Side-chain variants of a minibinder against a DinB family protein

The helical surface of this DinB family protein from Actinomycetota poses a problem of mixed chemistry. Glutamates and arginines lie close together among neutral polar and nonpolar side chains, so a binder group that pairs with one charge risks repulsion from the next. The starting design is an 80-residue minibinder that meets this surface with β-strands and their connecting loops. All structures and outcomes described here are computed, and none is measured.

Target sequence: MTERPDPPRLGDERETLRVFLDFHRATLAMKCEGLSDEDLRKQSMPPSTLSLLGLVRHMAEVERNWFRRVLNSEDIEHVWSDNRDFQAAYDASNSTREEAFTAWQTEVEHARRIEREAESLDVSKYFARWEEEVSLRFVMLHMIHEYARHNGHADFLREGVDGVTGA

Starting binder sequence: GVKELVERMSKEVEEEYGVEFVSVVATYDKNDKALFILVTFYNPKREDEAYLSFFIYADGTVEAFLDVYGQYIELEASLN

Modelled complex:
Amino acid sequence: MTERPDPPRLGDERETLRVFLDFHRATLAMKCEGLSDEDLRKQSMPPSTLSLLGLVRHMAEVERNWFRRVLNSEDIEHVWSDNRDFQAAYDASNSTREEAFTAWQTEVEHARRIEREAESLDVSKYFARWEEEVSLRFVMLHMIHEYARHNGHADFLREGVDGVTGA
Amino acid sequence: GVKELVERMSKEVEEEYGVEFVSVVATYDKNDKALFILVTFYNPKREDEAYLSFFIYADGTVEAFLDVYGQYIELEASLN
């Protein structure tokens, strides 16, 4: 059974958010344990076209967007998506575990650096698509929300592949 | 240098955690002027990955991190 970080019940807000985010990162990785590329690509819950590998690719883009492009103001392109096709990351039909996990872990490591270097949860940056500023606090909560929702998808996708359950 | 550091720490991770080296990728991050290195390992017990990552900055400082089985650990590292 894969261990996951255990969010503190008391104490510092920033550490609590960080550990909840890492809990969900670990959960998505756990849902992919022991699966081949073919199993990871499987759209195992029709009529949905989601797959576990598509979720990993999507989360790489979400990490990159919020931490690197928004909070760190990096002038970098999306990995797979663009302005005309925000759904491109989900299409895992030509992807592999190695490609998706390398991209995802790369974005996670940059996201972790950006978070730990930030002066406070209140630091903020302008997000042009919404025409408003967003704080690190907002981004951390948004990431936790995003992962929690997609980990719910991953639970059913994994069960559809090989019957393995758990949250 | 960088190569020797990465090889030594990768070997230490293999021995301590029972994981197997798979690959290393390196990219230059022009925004932060840092070399980013990601070492991927296979964990035969879990049948999944573990990662050792490095940020190596222009002034020679190094940050190194290990992500193993949901544990995330900063490691001591230097180029000396």

Each mutant is compared with its parent, the best design up to that point. Mutations are always in the binder, and target residues are identified as such.

1. Y51F removes the hydroxyl from a strand 3 tyrosine that rests on target Gln105. The mutation is computed to be favorable and is kept. Phe51 retains that contact and also reaches target Phe101, as does binder Glu49. A less polar ring probably fits better beside the target's aromatic side chain.

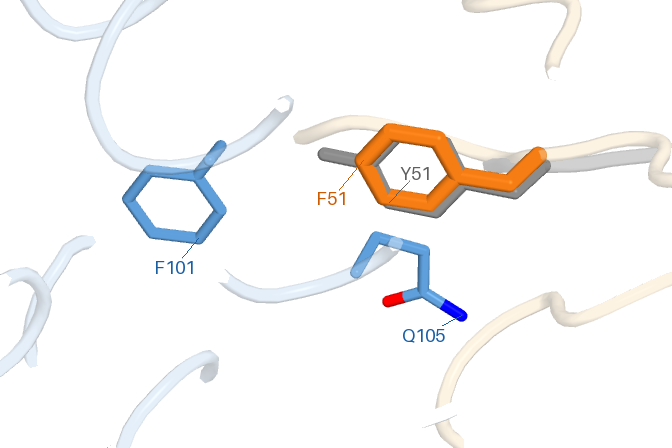
Y51F beside target Phe101 and Gln105, with the old side chain gray, the new one orange and target residues blue, as in all close-ups. Here and below, any dashes link polar atoms that lie close in one sampled model; the text counts only contacts that most of the models share.

2. D29H and F55Y are introduced together. Asp29, in strand 1, hydrogen-bonds to target His110 and pairs with target Arg113, while Phe55, in strand 3, lies against target Glu109, His110 and Arg113. The pair is predicted to diminish binding greatly, and the parent stands. No reliable binding geometry emerges, so neither the lost charge nor the added hydroxyl can be singled out.

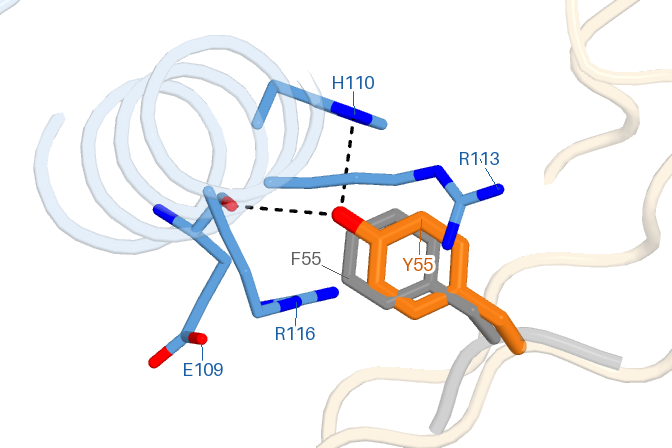
F55Y with target Glu109, His110, Arg113 and Arg116.

3. T40Y enlarges a strand 2 residue that grazes target Thr102, and F55L replaces the ring spanning target Glu109, His110 and Arg113. This mutant is computed to be strongly unfavorable and is dropped. Tyr40 reaches target Glu98, but Leu55 holds only target Arg113, and binder Asp29 and Asp32 lose hydrogen bonds. Reduced coverage of the helix may contribute, although this mutant cannot separate the two mutations.

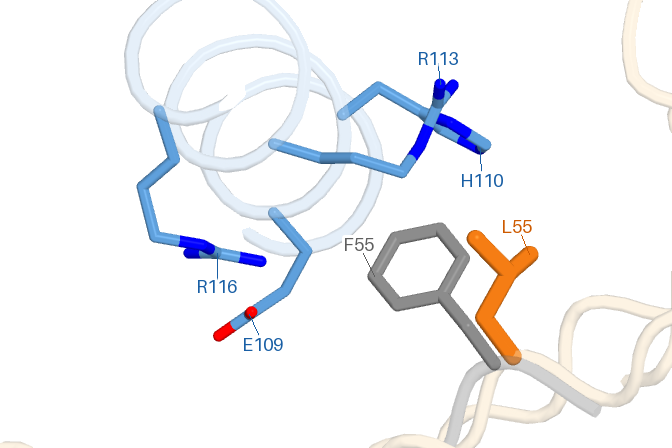
F55L with target Glu109, His110, Arg113 and Arg116.

4. T27E places an acid on strand 1, where threonine has no persistent target contact. Predicted binding is essentially unchanged, and the parent is retained. Glu27 forms a salt bridge with target Arg68, while binder Asp29 loses its hydrogen bond to target His110. The gain and loss may cancel.

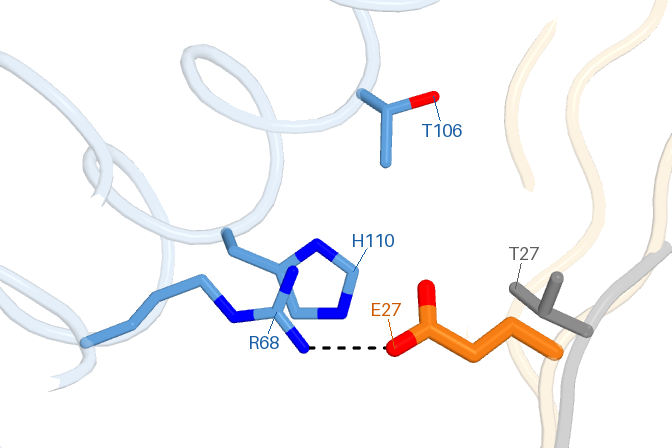
T27E with target Arg68, Thr106 and His110.

5. Y69N and G70Y alter a loop in which Tyr69 brushes target Glu3 and Gly70 skims target Glu3, Arg4 and Pro5. Together they are predicted to boost binding, and both carry forward. Asn69 remains peripheral, whereas Tyr70 settles against target Thr2, Ala26, Ala29 and Met30 and hydrogen-bonds to target Glu33. Binder Gln71 gains a hydrogen bond to the backbone of target Glu3. Covering this largely nonpolar patch is a plausible benefit, though neither mutation is tested alone.

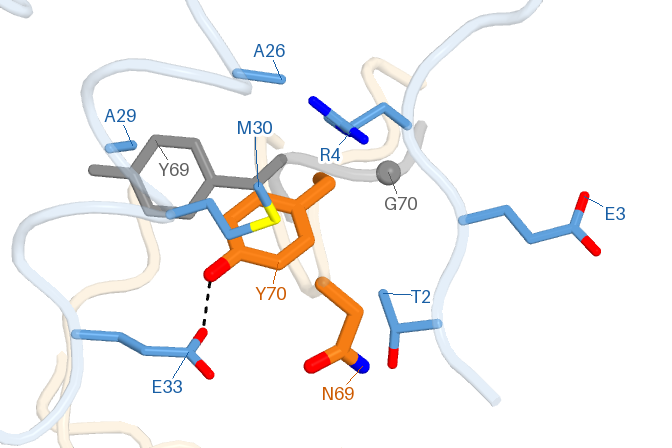
G70Y and Y69N with target Thr2, Glu3, Arg4, Ala26, Ala29, Met30 and Glu33.

6. E47Y changes a strand 3 residue whose backbone hydrogen-bonds to that of target Gly34. Its companion, Y72D, replaces a strand 5 tyrosine that hydrogen-bonds to target Glu109 and lies against both it and target Arg112. The combination is computed to be highly unfavorable and is set aside. The binder cannot be placed with confidence. A new acid near target Glu109 could be repelled, but the mutation at position 47 may also matter.

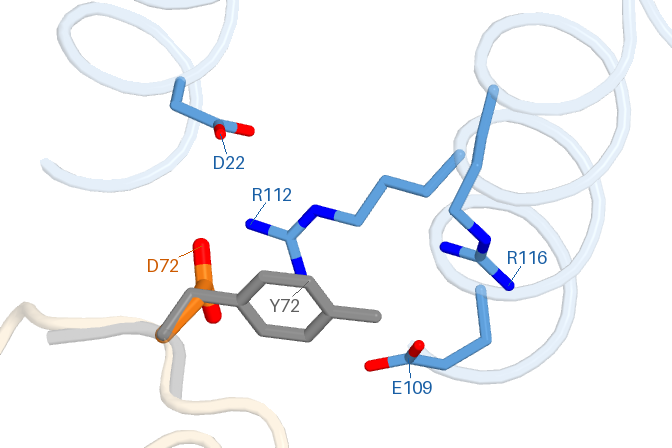
Y72D overlaid on the parent's pose, with target Asp22, Glu109, Arg112 and Arg116.

7. F55L, now alone, removes the ring that covers target Glu109, His110 and Arg113. It is predicted to diminish binding sharply, so Phe55 stays. Leu55 touches only target Arg113, which loses its salt bridge to binder Asp29 and its packing with binder Asp32. Hydrophobicity alone seems insufficient: the broad, flat ring probably both spans the helix and supports neighboring contacts.

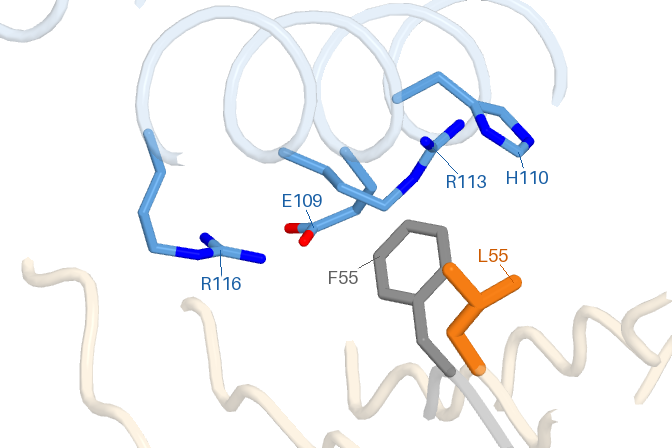
F55L beside target Glu109, His110, Arg113 and Arg116.

8. F36S puts a small polar residue on strand 2 in place of a ring contacting target Thr106, Glu109 and His110. The change is computed to be unfavorable and is not kept. Ser36 only grazes target His110. Binder Asn31 gains a hydrogen bond to the backbone of target Asn72, which apparently does not repay the lost packing.

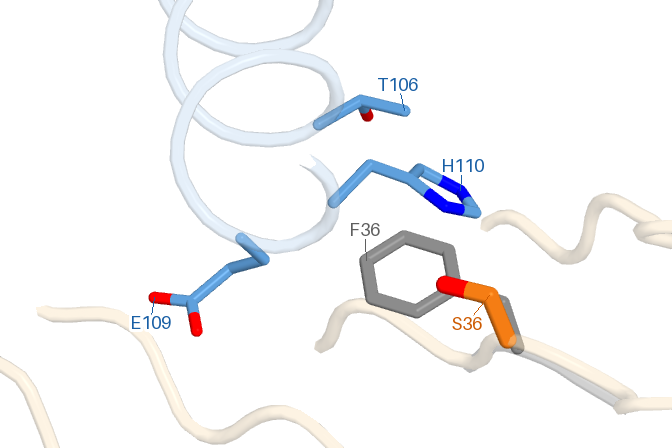
F36S with target Thr106, Glu109 and His110.

9. F55E and Y70N replace two rings, one lying on target Glu109, His110 and Arg113 and the other on the patch around target Ala26 and Met30. The mutations are predicted to diminish binding severely, and neither is retained. The modelled pose is too uncertain to assign contacts. Loss of aromatic surface and an added acid near target Glu109 are both possible causes.

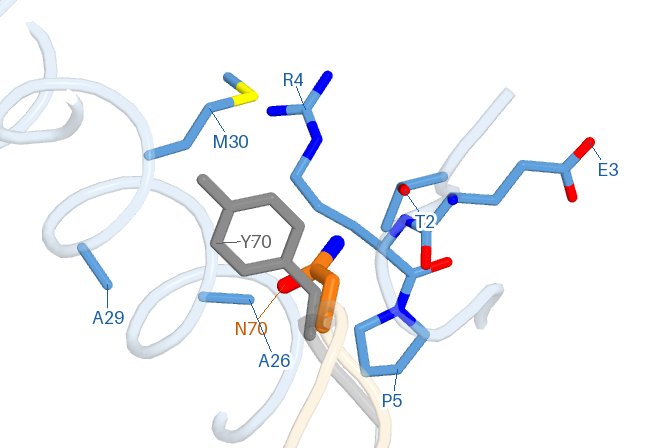
Y70N overlaid on the parent's pose, with target Thr2, Glu3, Arg4, Pro5, Ala26, Ala29 and Met30.

10. F55M substitutes a flexible thioether for the ring on target Glu109, His110 and Arg113. It is computed to be unfavorable, leaving the parent in place. Met55 keeps only target Arg113, and the salt bridge from binder Glu63 to target Arg116 is among the losses elsewhere. The penalty is milder than with leucine, perhaps because methionine adapts more readily, but neither reproduces the ring's coverage.

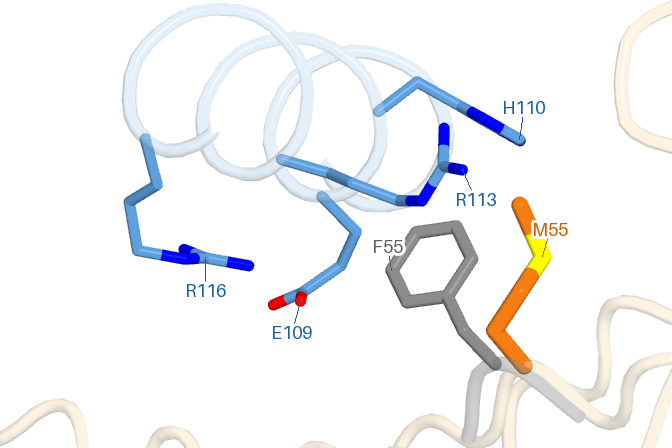
F55M with target Glu109, His110, Arg113 and Arg116.

11. T27E is made in the parent carrying Asn69 and Tyr70, where Thr27 still lacks a steady partner. Here it is predicted to boost binding and is adopted. Glu27 again pairs with target Arg68, this time with no contact lost elsewhere, and binder Asn69 comes to rest on target Thr2. Comparison with mutant 4 suggests that the value of a salt bridge depends on the surrounding interface.

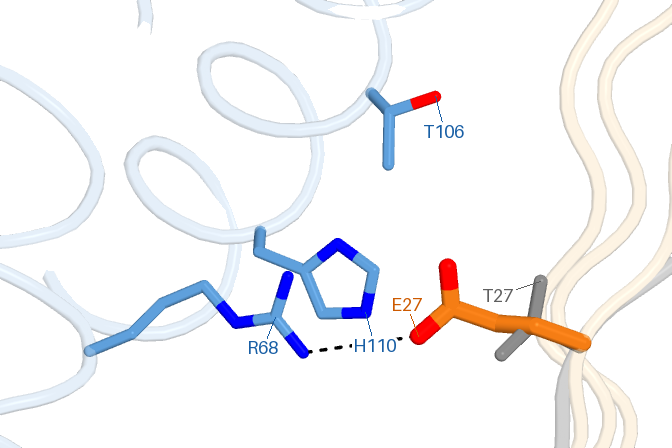
T27E beside target Arg68, Thr106 and His110.

12. Y70L and Y72Q exchange two tyrosines. In this parent, Tyr70 contacts target Arg4, Ala26, Met30 and Glu33, and Tyr72 contacts target Glu109 and Arg112. The computed effect is about neutral, and the parent is unchanged. Leu70 still covers target Ala26 and Met30, and Gln72 preserves the hydrogen bond to target Glu109 and the contact with target Arg112. These similar roles may explain the tolerance, despite lost hydrogen bonds from binder positions 53 and 70.

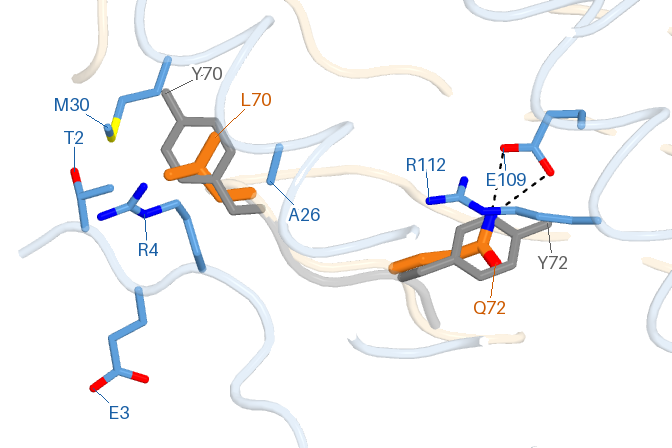
Y70L and Y72Q with target Thr2, Glu3, Arg4, Ala26, Met30, Glu109 and Arg112.

13. Y57R adds a positive charge to strand 3, where tyrosine makes glancing contact with target Arg113 and Glu117. Predicted binding stays about level, and the mutation is not taken up. Arg57 forms a salt bridge with target Glu117 but also approaches target Arg113, so attraction and repulsion probably offset each other.

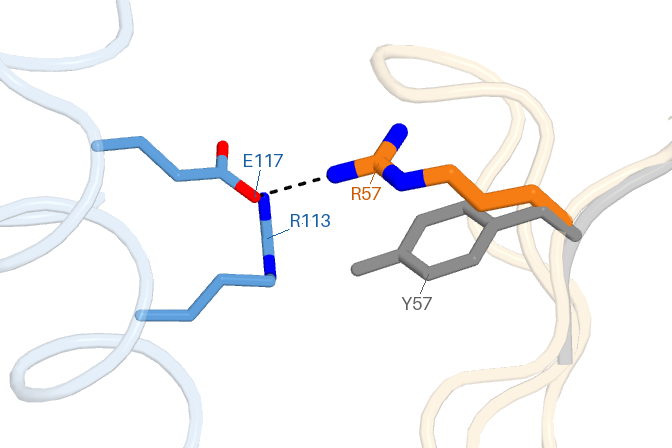
Y57R with target Arg113 and Glu117.

14. E27L replaces the acid paired with target Arg68 by a nonpolar side chain. The mutant is computed to be strongly unfavorable, and Glu27 remains. No dependable pose is obtained. Leucine cannot form the salt bridge and may suit these polar surroundings poorly, but earlier parents also lack the bridge, so the size of the penalty is not fully explained.

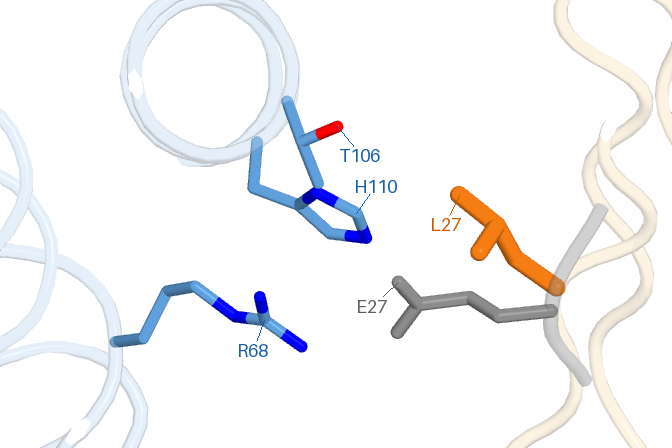
E27L overlaid on the parent's pose, with target Arg68, Thr106 and His110.

15. E27N and D29Q turn the strand 1 acids paired with target Arg68 and Arg113, respectively, into neutral amides. This is predicted to diminish binding, and both acids are retained. Asn27 has no lasting contact, while Gln29 hydrogen-bonds to target Arg68 and leans on target His110. The neutral contacts seem not to make up for the salt bridges.

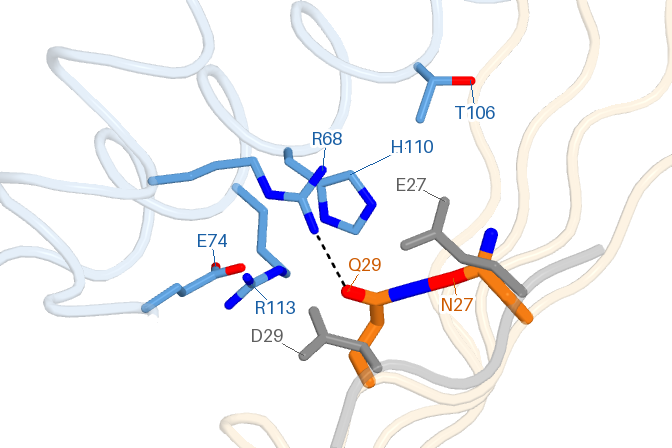
D29Q and E27N with target Arg68, Glu74, Thr106, His110 and Arg113.

16. D32E lengthens a loop acid that engages target Asn72 and Arg113, and F36W enlarges the ring on target Thr106, Glu109 and His110. The pair is computed to be very unfavorable and is discarded. Both residues keep their partners, but Glu32 also nears the like-charged target Glu117. Binder Glu27 loses its salt bridge, and target Glu109 loses its hydrogen bond with binder Ser53 and its packing with binder Phe55. Added bulk at either site may shift the sheet.

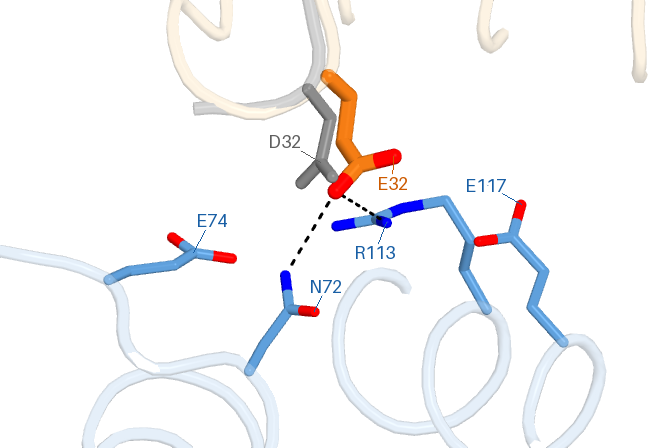
D32E with target Asn72, Glu74, Arg113 and Glu117.

17. F51L puts an aliphatic side chain in place of the ring adjoining target Phe101 and Gln105. The substitution is predicted to diminish binding greatly and is rejected. Leu51 touches target Gln105 alone, and binder Asp67 loses its hydrogen bond to that residue. Of the three side chains examined here, only phenylalanine engages target Phe101, which likely underlies its advantage.

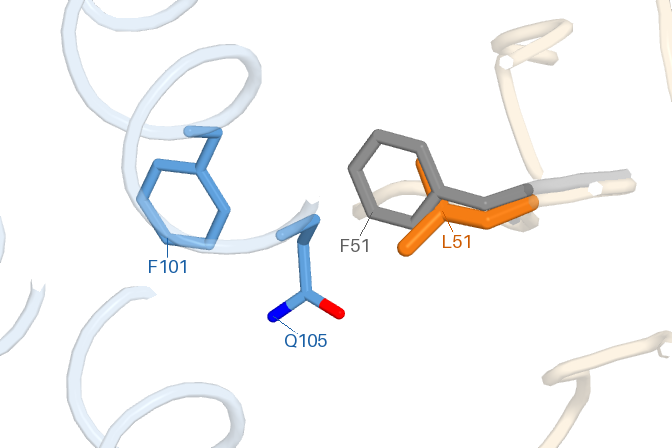
F51L with target Phe101 and Gln105.

18. S53K introduces a long, basic side chain on strand 3, where serine hydrogen-bonds to target Glu109. It is computed to be highly unfavorable, and Ser53 is kept. Lys53 pairs with target Glu109 and hydrogen-bonds to target Gln105, but sits near target Arg112. Binder Leu38 and Asp67 lose interactions with target Gln105, and binder Glu49 parts from target Phe101. Crowding and repulsion probably outweigh the new salt bridge.

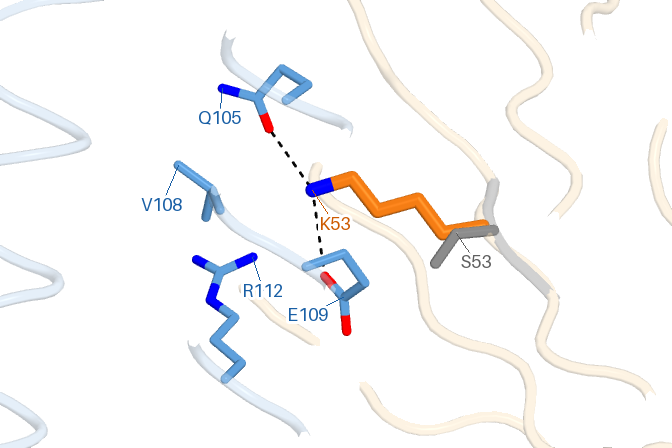
S53K with target Gln105, Val108, Glu109 and Arg112.

The best design overall is mutant 11, which carries T27E, Y51F, Y69N and G70Y. Together these mutations are predicted to boost binding greatly over the starting design, and the interface is modelled with confidence.

Final binder sequence: GVKELVERMSKEVEEEYGVEFVSVVAEYDKNDKALFILVTFYNPKREDEAFLSFFIYADGTVEAFLDVNYQYIELEASLN

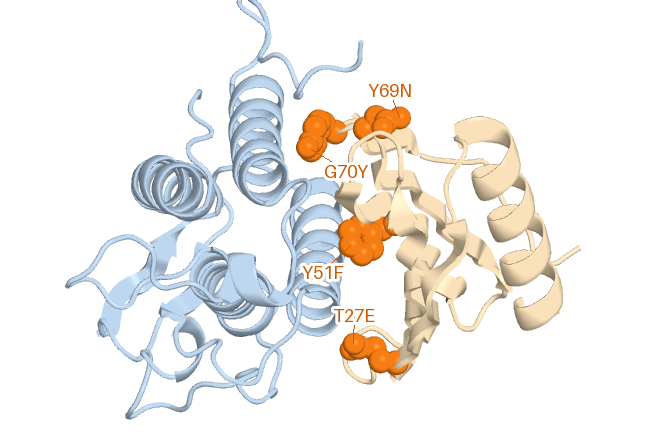
The final complex, with the target pale blue, the binder pale orange and side chains that differ from the start shown as orange spheres.

Against this target, the predictions favor a core of phenylalanines at binder positions 36, 51 and 55, laid along the helix from target Phe101 to Arg113, with a small hydrogen-bonding serine at position 53. They also favor a loop that covers target Ala26 and Met30 with a sizeable, largely nonpolar side chain at position 70, and a neutral hydrogen-bond donor for target Glu109 at position 72. Tyrosines serve at both sites, and the Leu70 and Gln72 pair does about as well. Around the core, the preferred design has acids at positions 27, 29 and 32 facing target Arg68 and Arg113, and it retains untested salt bridges from binder Arg46, Glu49, Glu63 and Asp67.

The predictions disfavor replacing the core rings with aliphatic or small polar side chains, placing leucine at position 27 or lysine at 53, neutralizing positions 27 and 29 together, and enlarging 32 and 36 together. A new charge appears most useful where it reaches its partner without approaching a like charge or displacing existing contacts.